# Side-chain changes in a helical minibinder against a secreted protein

The starting design was a 94-residue minibinder that laid its third and fourth helices against a largely helical face of a secreted protein, possibly a single domain of it.

Target sequence: MIKSEGVAVSGTDEPDFSGLEGGEEQAAEDAVQEVVNWYNTQIIAERRAPVPDEERLEELKAGRQAALADQAQLVTADPQEAERIAVVYAARLRDLKES

Starting design: SELERTHQRLQGAVGGNKQIRRLIRKYHDRLVALIRQYNRAISKEIQKQVNKAKRDFKNQLLYLARKNGMDMKEVKKRLRDFVLAVLTKLNSAV

Computed backbone of the complex, before any changes:
């Protein structure tokens, strides 16, 4: 059972140094996941198109797979590598959405 | 399946250590169960549970493997391969 709940504001009186190490990993995880989600949205739309473009579908799947590979790399990444991945993927999402 | 193959390779990295082998089996089964639930709908809640399971597994596995003097470079490599197989399987339903 996940604890939820207006936690962001009321729980901040205590320093939580463990969150500093997890914060970089979580931010990177979120950034990569947003790119994966973008690919999944495009794949669903392409499959539902009146005449799906199989070449585009394979390109989308390949792009998704590259993002998943980086998501797996994050599992053992140190904070500096995690931050680098977060920056790259935030920029990538912006570029994907503008295309 | 690549998921089963990477599971077996990860088990191989930890040899006969019963505690660690049980940990790997536990999270393999947990992640497979979450993948099956995910096929019904793309859900932020299931993604959160997958991410929590991955993080908890990584933290416990790396701690125990290091404590037991295992080859951490190899354990980390096979862990990443296993996680990639999980992520690939999870997203193949889309």
């Amino acid at each position: 059972m996940i604890k939820s709940e207006g936690v962001a504001v009321s729980g901040t009186d205590e320093p939580d140094f463990s969150g500093l190490e997890g914060g970089e990993e979580q931010a990177a995880e979120d950034a990569v996941q947003e790119v994966v989600n973008w690919y999944n949205t495009q794949i669903i739309a392409e499959r539902r198109a009146p005449v799906p473009d199989e070449e585009r579908l394979e390109e989308l799947k390949a792009g998704r797979q590259a993002a998943l590979a980086d998501q797996a790399q994050l599992v053992t990444a140190d904070p500096q590598e995690a931050e680098r991945i977060a920056v790259v993927y935030a920029a990538r999402l912006r570029d994907l959405k503008e295309s | 399946s690549e998921l089963e193959r990477t599971h077996q390779r990860l088990q191989g990295a930890v040899g006969g250590n019963k505690q660690i082998r049980r940990l790997i089996r536990k999270y393999h089964d947990r992640l497979v169960a979450l993948i099956r639930q995910y096929n019904r709908a793309i859900s932020k809640e299931i993604q959160k549970q997958v991410n929590k399971a991955k993080r908890d597994f990584k933290n416990q596995l790396l701690y125990l493997a290091r404590k037991n003097g295992m080859d951490m470079k190899e354990v980390k490599k096979r862990l990443r391969d296993f996680v990639l197989a999980v992520l690939t399987k999870l997203n193949s339903a889309v």

All structures were computed, and every binding outcome was a prediction from a modeled interface rather than a measurement.

On binder helix 3, Lys54 and Lys58 formed salt bridges with target Glu29 and Glu25, respectively. Helix 4 ran along the target from Arg64 to Thr76, and the binder's terminal Val94 reached target Asn40, Ile44 and Arg47. Each round was built on and compared with the working design, the best variant up to that point.

## Helix 3 and the acidic patch

Round 1 introduced p.Asn51His, which was predicted to boost binding. The asparagine on helix 3 had only rested against target Glu29. Histidine hydrogen-bonded to target Glu29 and Gln33 and reached Gln71, while binder Gln47 gained contact with target Gln33. The larger polar ring probably spanned the gap better in this setting, and the mutation was carried forward.

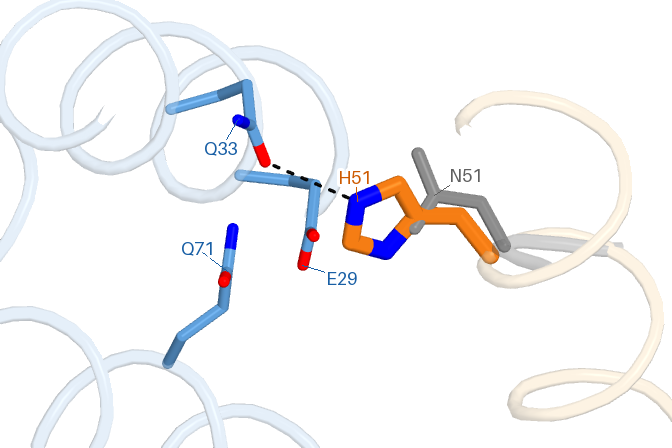
The p.Asn51His site with target Glu29, Gln33 and Gln71, showing the old side chain in gray, the new one in orange and target residues in blue. In every panel, a dashed line is a polar contact in that particular model; a bond that most other predictions lack is treated as absent in the text.

In round 2, p.His51Phe + p.Lys58Arg left predicted binding about the same. Phenylalanine gave up the histidine's hydrogen bonds and lay against target Glu25, Gln26 and Glu29. Farther along helix 3, arginine preserved the salt bridge to target Glu25 and added a hydrogen bond to the backbone of Val75. Gains and losses may have canceled, and neither mutation was kept.

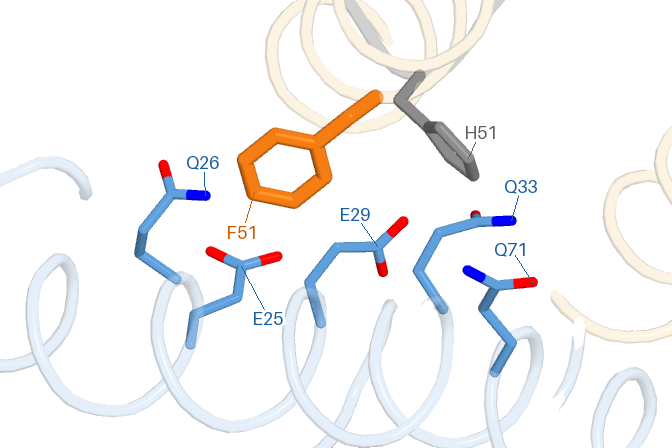
The p.His51Phe site with target Glu25, Gln26, Glu29, Gln33 and Gln71.

Round 3, p.Lys44Glu, made no appreciable difference to predicted binding and was set aside. Neither side chain at this helix 3 position held a lasting contact with the target, which probably explained why reversing the charge was tolerated.

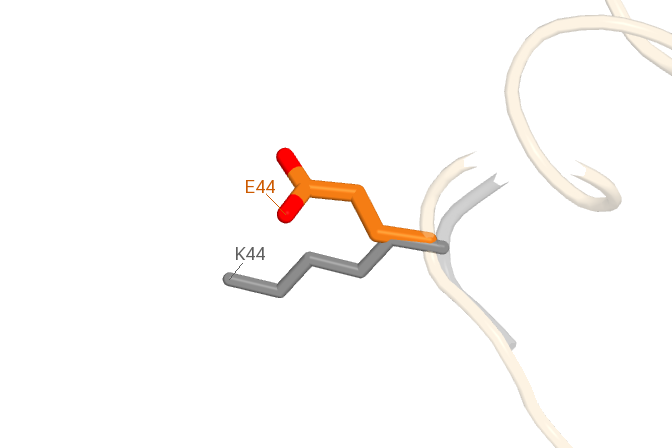
The p.Lys44Glu site, with no target residue near enough to draw.

## The middle of helix 4 and the adjoining helix 3

With p.Tyr63Phe + p.Leu87Ile in round 4, predicted binding held level. Binder position 63, on helix 3, stayed out of the interface. On helix 4, isoleucine met target Leu68, Gln71 and Ala72 as leucine had, suggesting that either branched hydrocarbon suited the site. Binder His51 traded its hydrogen bond with target Gln33 for one with Gln26. The working design was unchanged.

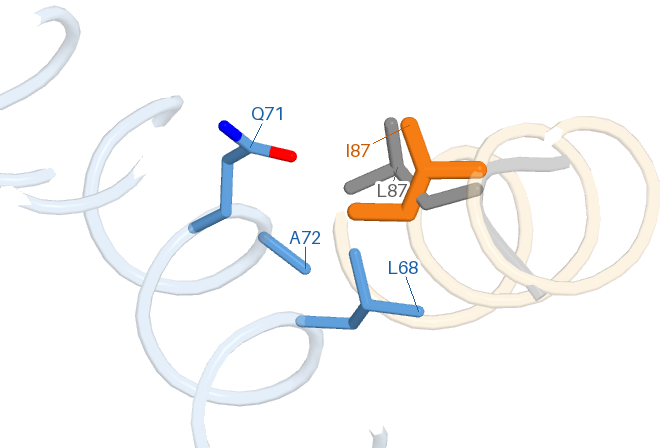
The p.Leu87Ile site with target Leu68, Gln71 and Ala72.

Round 5 combined p.Leu87Ser + p.Ala93Glu and was predicted to diminish binding. The small, polar serine only grazed target Leu68 and Gln71, while binder position 93 had no stable partner before or after. The binder moved, and its Arg55 formed a salt bridge with target Glu21. Lost nonpolar packing was a plausible cause, although the mutations were not separated. Both were dropped.

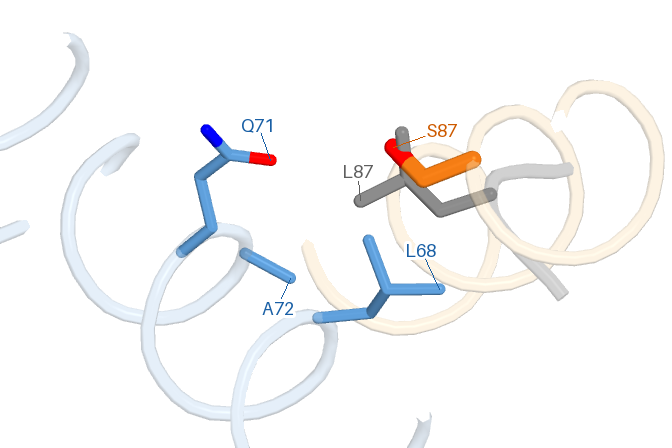
The p.Leu87Ser site with target Leu68, Gln71 and Ala72.

For round 6, p.His7Tyr + p.His51Phe, the prediction was a boost in binding. Binder position 7, on helix 1, engaged the target in neither form. Phenylalanine lay against target Gln26 and Glu29 without the histidine's hydrogen bonds, and the binder settled differently. These contacts did not explain the gain, and neither mutation could be credited alone. Both entered the working design.

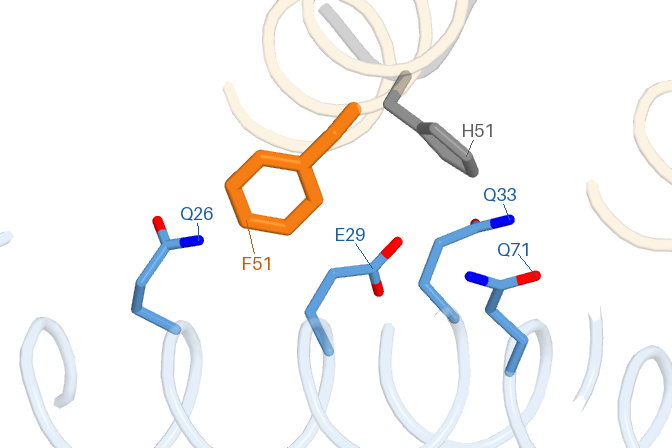
The p.His51Phe site with target Gln26, Glu29, Gln33 and Gln71.

Round 7 tested p.Tyr63Arg + p.Thr88Glu, with little change in predicted binding. Binder position 63 again found no partner. On helix 4, glutamate hydrogen-bonded to target Gln65 as threonine had and also leaned against it, in a shifted pose. Either polar side chain seemed able to satisfy that amide, and the pair was not adopted.

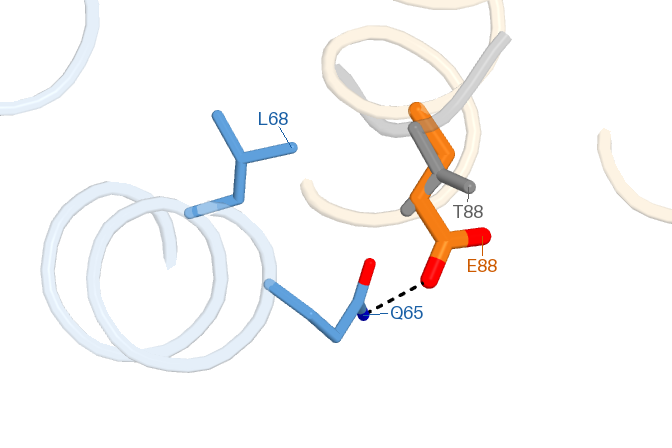
The p.Thr88Glu site with target Gln65 and Leu68.

In round 8, p.Phe51Asn was predicted to diminish binding. The ring had covered target Gln26 and Glu29, whereas asparagine made only glancing contact with Glu29 and Gln33. With the neighboring binder residues unchanged, the shorter side chain apparently left this patch poorly filled. Phenylalanine stayed.

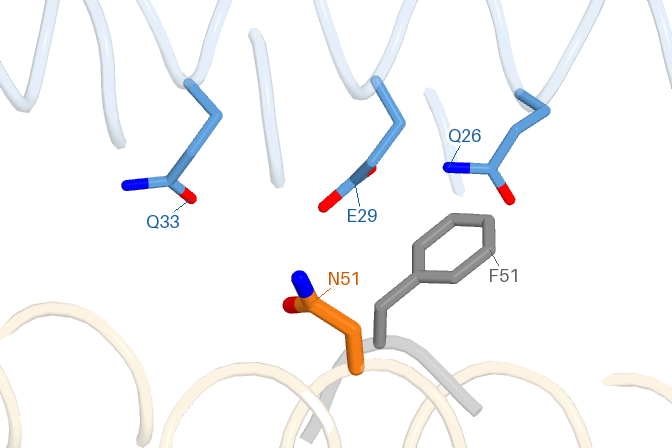
The p.Phe51Asn site with target Gln26, Glu29 and Gln33.

## The binder's C-terminal tip

Round 9, p.Val94Asn, diminished predicted binding and was discarded. Like valine, asparagine touched target Asn40 and Ile44 and made a backbone hydrogen bond to Arg47. It also added a hydrogen bond to target Asn40, but this may not have repaid the cost of taking an amide out of water and placing it beside an isoleucine.

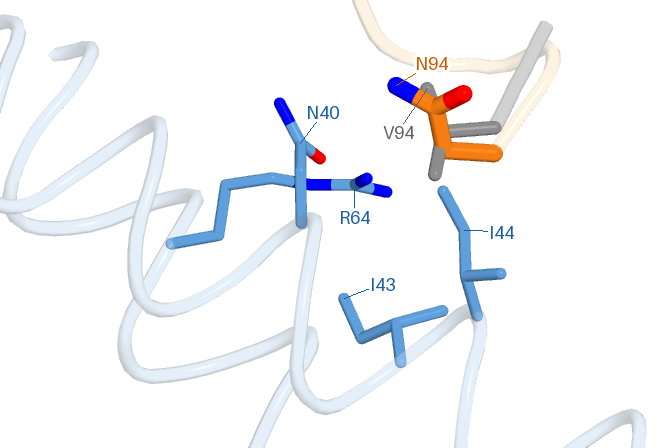
The p.Val94Asn site with target Asn40, Ile43, Ile44 and Arg64.

The pair in round 10, p.Gln60Glu + p.Val94Gln, was predicted to diminish binding. Binder position 60, on helix 3, had no persistent contact either way. The terminal glutamine retained target Asn40 and Arg47 but lost Ile44, consistent with a poor match between a polar group and a nonpolar surface. Binder Lys58 also lost its salt bridge to target Glu25. Neither mutation was retained.

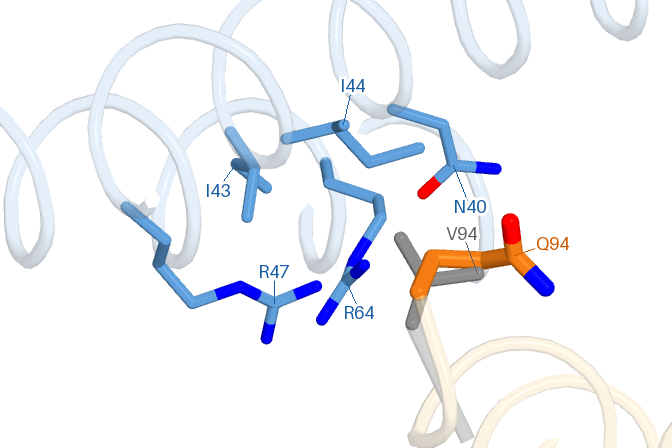
The p.Val94Gln site with target Asn40, Ile43, Ile44, Arg47 and Arg64.

## The start of helix 4 and the face of helix 3

Round 11 brought p.Arg80Leu + p.Leu84Trp, and predicted binding stayed comparable. Leucine lost the arginine's hydrogen bond to target Thr76 and sat against Ala72, Gln73 and Val75. Tryptophan kept target Leu68 and Ala69 and extended to Gln65 and Ala72. Binder Phe51 moved from target Gln26 to Gln33 and Gln71. The broader nonpolar surface on helix 4 offered no net advantage and was not kept.

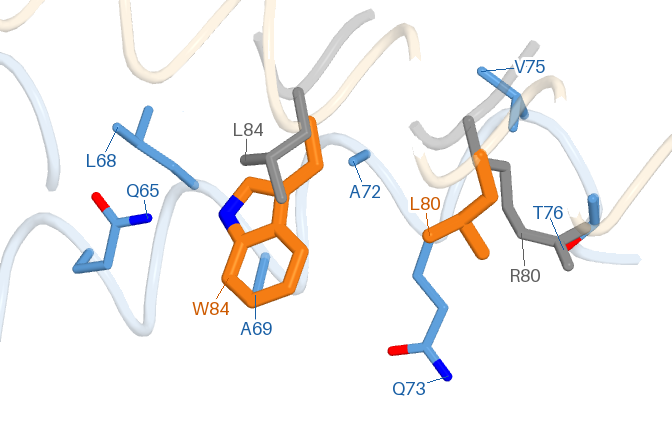
The p.Arg80Leu + p.Leu84Trp sites with target Gln65, Leu68, Ala69, Ala72, Gln73, Val75 and Thr76.

In round 12, p.Tyr27His + p.Arg80Asn was predicted to be roughly neutral. Binder position 27, on helix 2, lay outside the interface. Asparagine maintained the hydrogen bond to target Thr76 but no longer reached Gln73, suggesting that arginine's length and charge were dispensable. The working design stood.

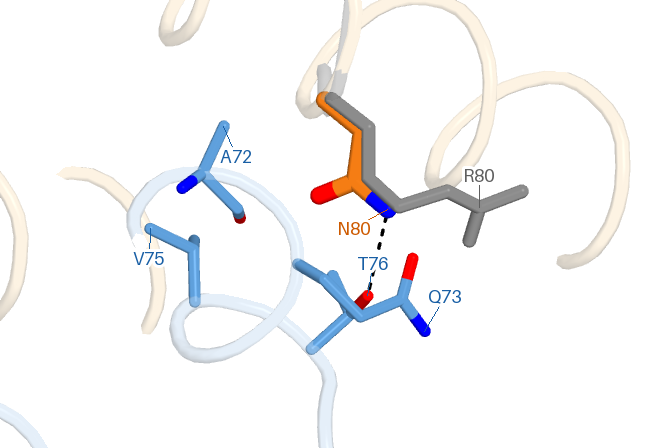
The p.Arg80Asn site with target Ala72, Gln73, Val75 and Thr76.

Round 13 paired p.Arg9Gln + p.Phe51Asn, and predicted binding diminished. Binder position 9, on helix 1, had no regular partner in either form. Asparagine merely brushed target Glu29 and lost the ring's contact with Gln26. It was the likelier cause, given its effect alone in round 8, and the pair was rejected.

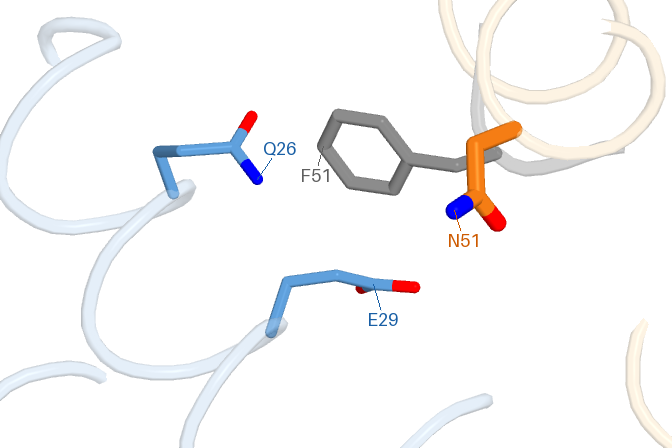
The p.Phe51Asn site with target Gln26 and Glu29.

After p.Gln60Leu + p.Arg80Phe in round 14, predicted binding was much as before. Leucine brought binder position 60 into contact with target Pro15 and Phe17, while the new phenylalanine met target Ala72 and Gln73 but gave up Thr76. As the binder repositioned, its Lys26 formed a salt bridge with target Glu14 and its Phe51 left target Gln26. The new contacts may only have offset the lost ones, and both mutations were left behind.

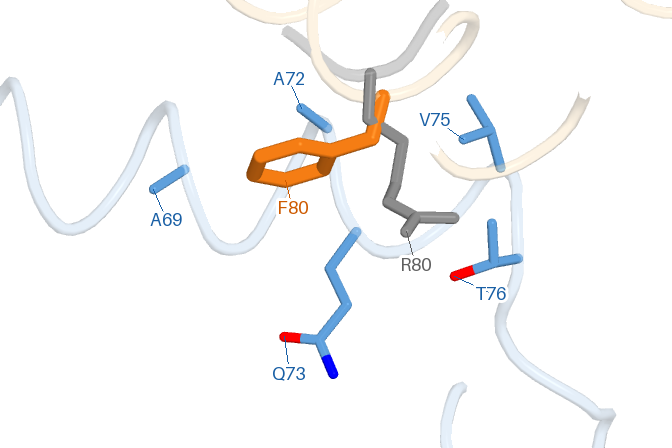
The p.Arg80Phe site with target Ala69, Ala72, Gln73, Val75 and Thr76.

Round 15, p.Lys58Asn, had essentially no effect on predicted binding. In the working design, this lysine formed salt bridges with target Glu21 and Glu25. Asparagine kept only the contact with target Val75, the pose changed, and binder Phe51 lost target Gln26. Those bridges apparently contributed little overall, as is common when water competes for the charges. Lysine remained.

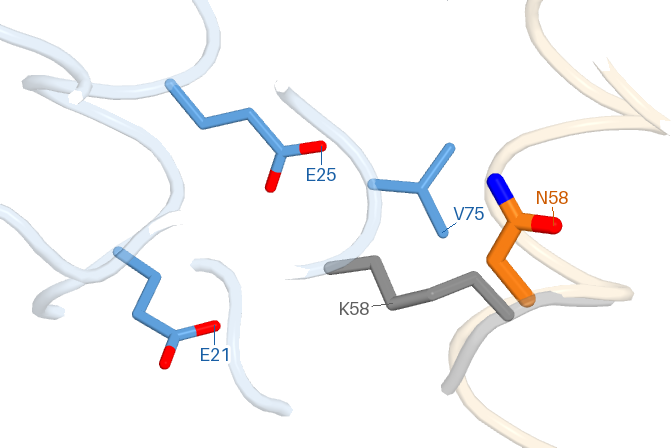
The p.Lys58Asn site with target Glu21, Glu25 and Val75.

## The two ends of the interface

In round 16, p.Val94Gln was predicted to diminish binding and was not carried forward. Glutamine held the backbone hydrogen bond to target Arg47 and the contact with Asn40, but lost Ile44. This mutation was therefore unfavorable even without its round 10 partner, supporting a preference for a nonpolar tip.

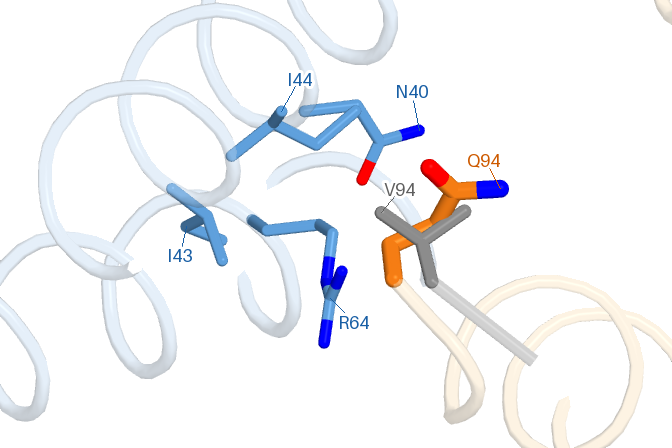
The p.Val94Gln site with target Asn40, Ile43, Ile44 and Arg64.

Round 17 joined p.Lys58Trp + p.Asn91Phe and was predicted to diminish binding sharply. Tryptophan stayed against target Val75 without the lysine's salt bridges. Near the end of helix 4, phenylalanine retained target Arg64 and Leu68 and added Val36, but replaced the hydrogen bond to target Asn40 with simple contact. The binder also shifted. Since losing the bridges had been tolerated in round 15, the missing hydrogen bond or the bulk of either ring seemed a likelier cause. Both mutations were discarded.

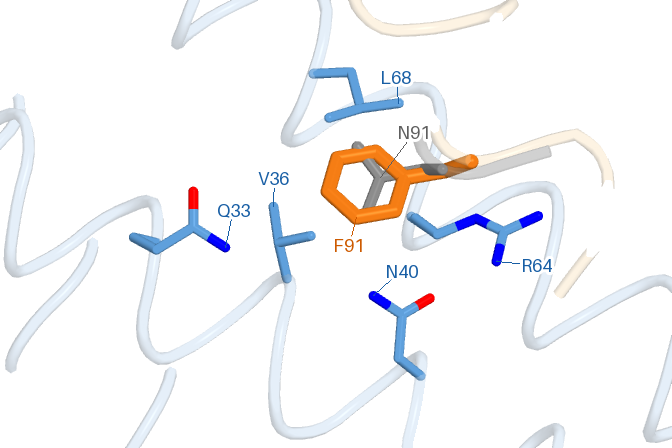
The p.Asn91Phe site with target Gln33, Val36, Asn40, Arg64 and Leu68.

With p.Gln60Glu + p.Val94Ile, round 18 roughly matched the working design in predicted binding and did not replace it. Glutamate found no stable partner, while isoleucine reproduced valine's contacts with target Asn40, Ile44 and Arg47. This variant differed from that of round 10 only at the tip, again pointing to hydrocarbon over amide there.

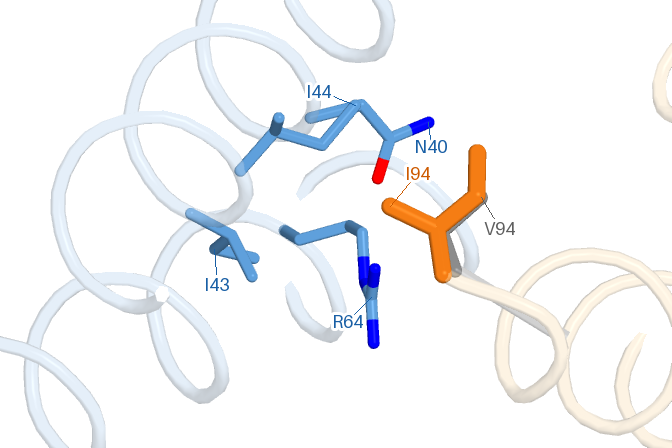
The p.Val94Ile site with target Asn40, Ile43, Ile44 and Arg64.

Round 19 tested p.Phe51Asn + p.Lys54Ile, which was predicted to boost binding. Asparagine exchanged the ring's contacts with target Gln26 and Glu29 for a hydrogen bond to Gln33. Isoleucine gave up the salt bridge to target Glu29 and only skimmed Val75. In the altered pose, binder Arg55 took over that bridge, while binder Leu87 lost target Leu68 and Ala72. Because asparagine alone had been unfavorable, the isoleucine made the difference in this background, perhaps by letting helix 3 reseat. Both mutations were kept.

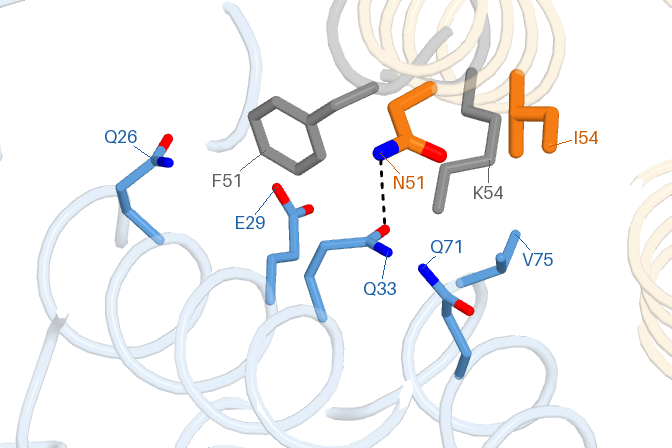
The p.Phe51Asn + p.Lys54Ile sites with target Gln26, Glu29, Gln33, Gln71 and Val75.

## The interface as a whole

The round 19 variant was the best overall: SELERTYQRLQGAVGGNKQIRRLIRKYHDRLVALIRQYNRAISKEIQKQVNKAIRDFKNQLLYLARKNGMDMKEVKKRLRDFVLAVLTKLNSAV

It differed from the start by p.His7Tyr + p.Lys54Ile, since binder position 51 had returned to asparagine. It was predicted to bind far better than the starting design, and its interface was modeled with confidence.

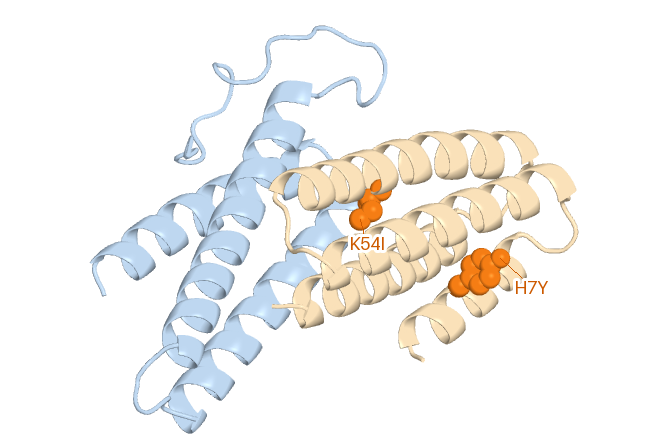
The whole final complex, with the target in pale blue, the binder in pale orange and side chains that differ from the start as orange spheres.

The predictions favored a binder whose helix 4 presented a nonpolar face to the target stretch from Leu68 to Val75. Binder Leu79, Val83, Leu84 and Leu87 supplied it, although the first two were never varied. At position 87, variants with leucine or isoleucine fared better than the one with serine. The tip favored valine or isoleucine at binder position 94, against target Ile44, and disfavored amides. Nearby, the small polar Asn91 of the binder, hydrogen-bonded to target Asn40, looked worth preserving, and large aromatics at binder positions 58 and 91 together were the clearest thing to avoid. Binder position 80 accepted varied chemistry, and position 88 accepted either hydrogen-bonding side chain tried.

On helix 3, the predictions favored combinations. Alongside binder Lys54, position 51 did better with histidine or phenylalanine than with asparagine. The best arrangement, however, paired Asn51 with Ile54, so that the asparagine hydrogen-bonded to target Gln33 and binder Arg55 met the charge of target Glu29.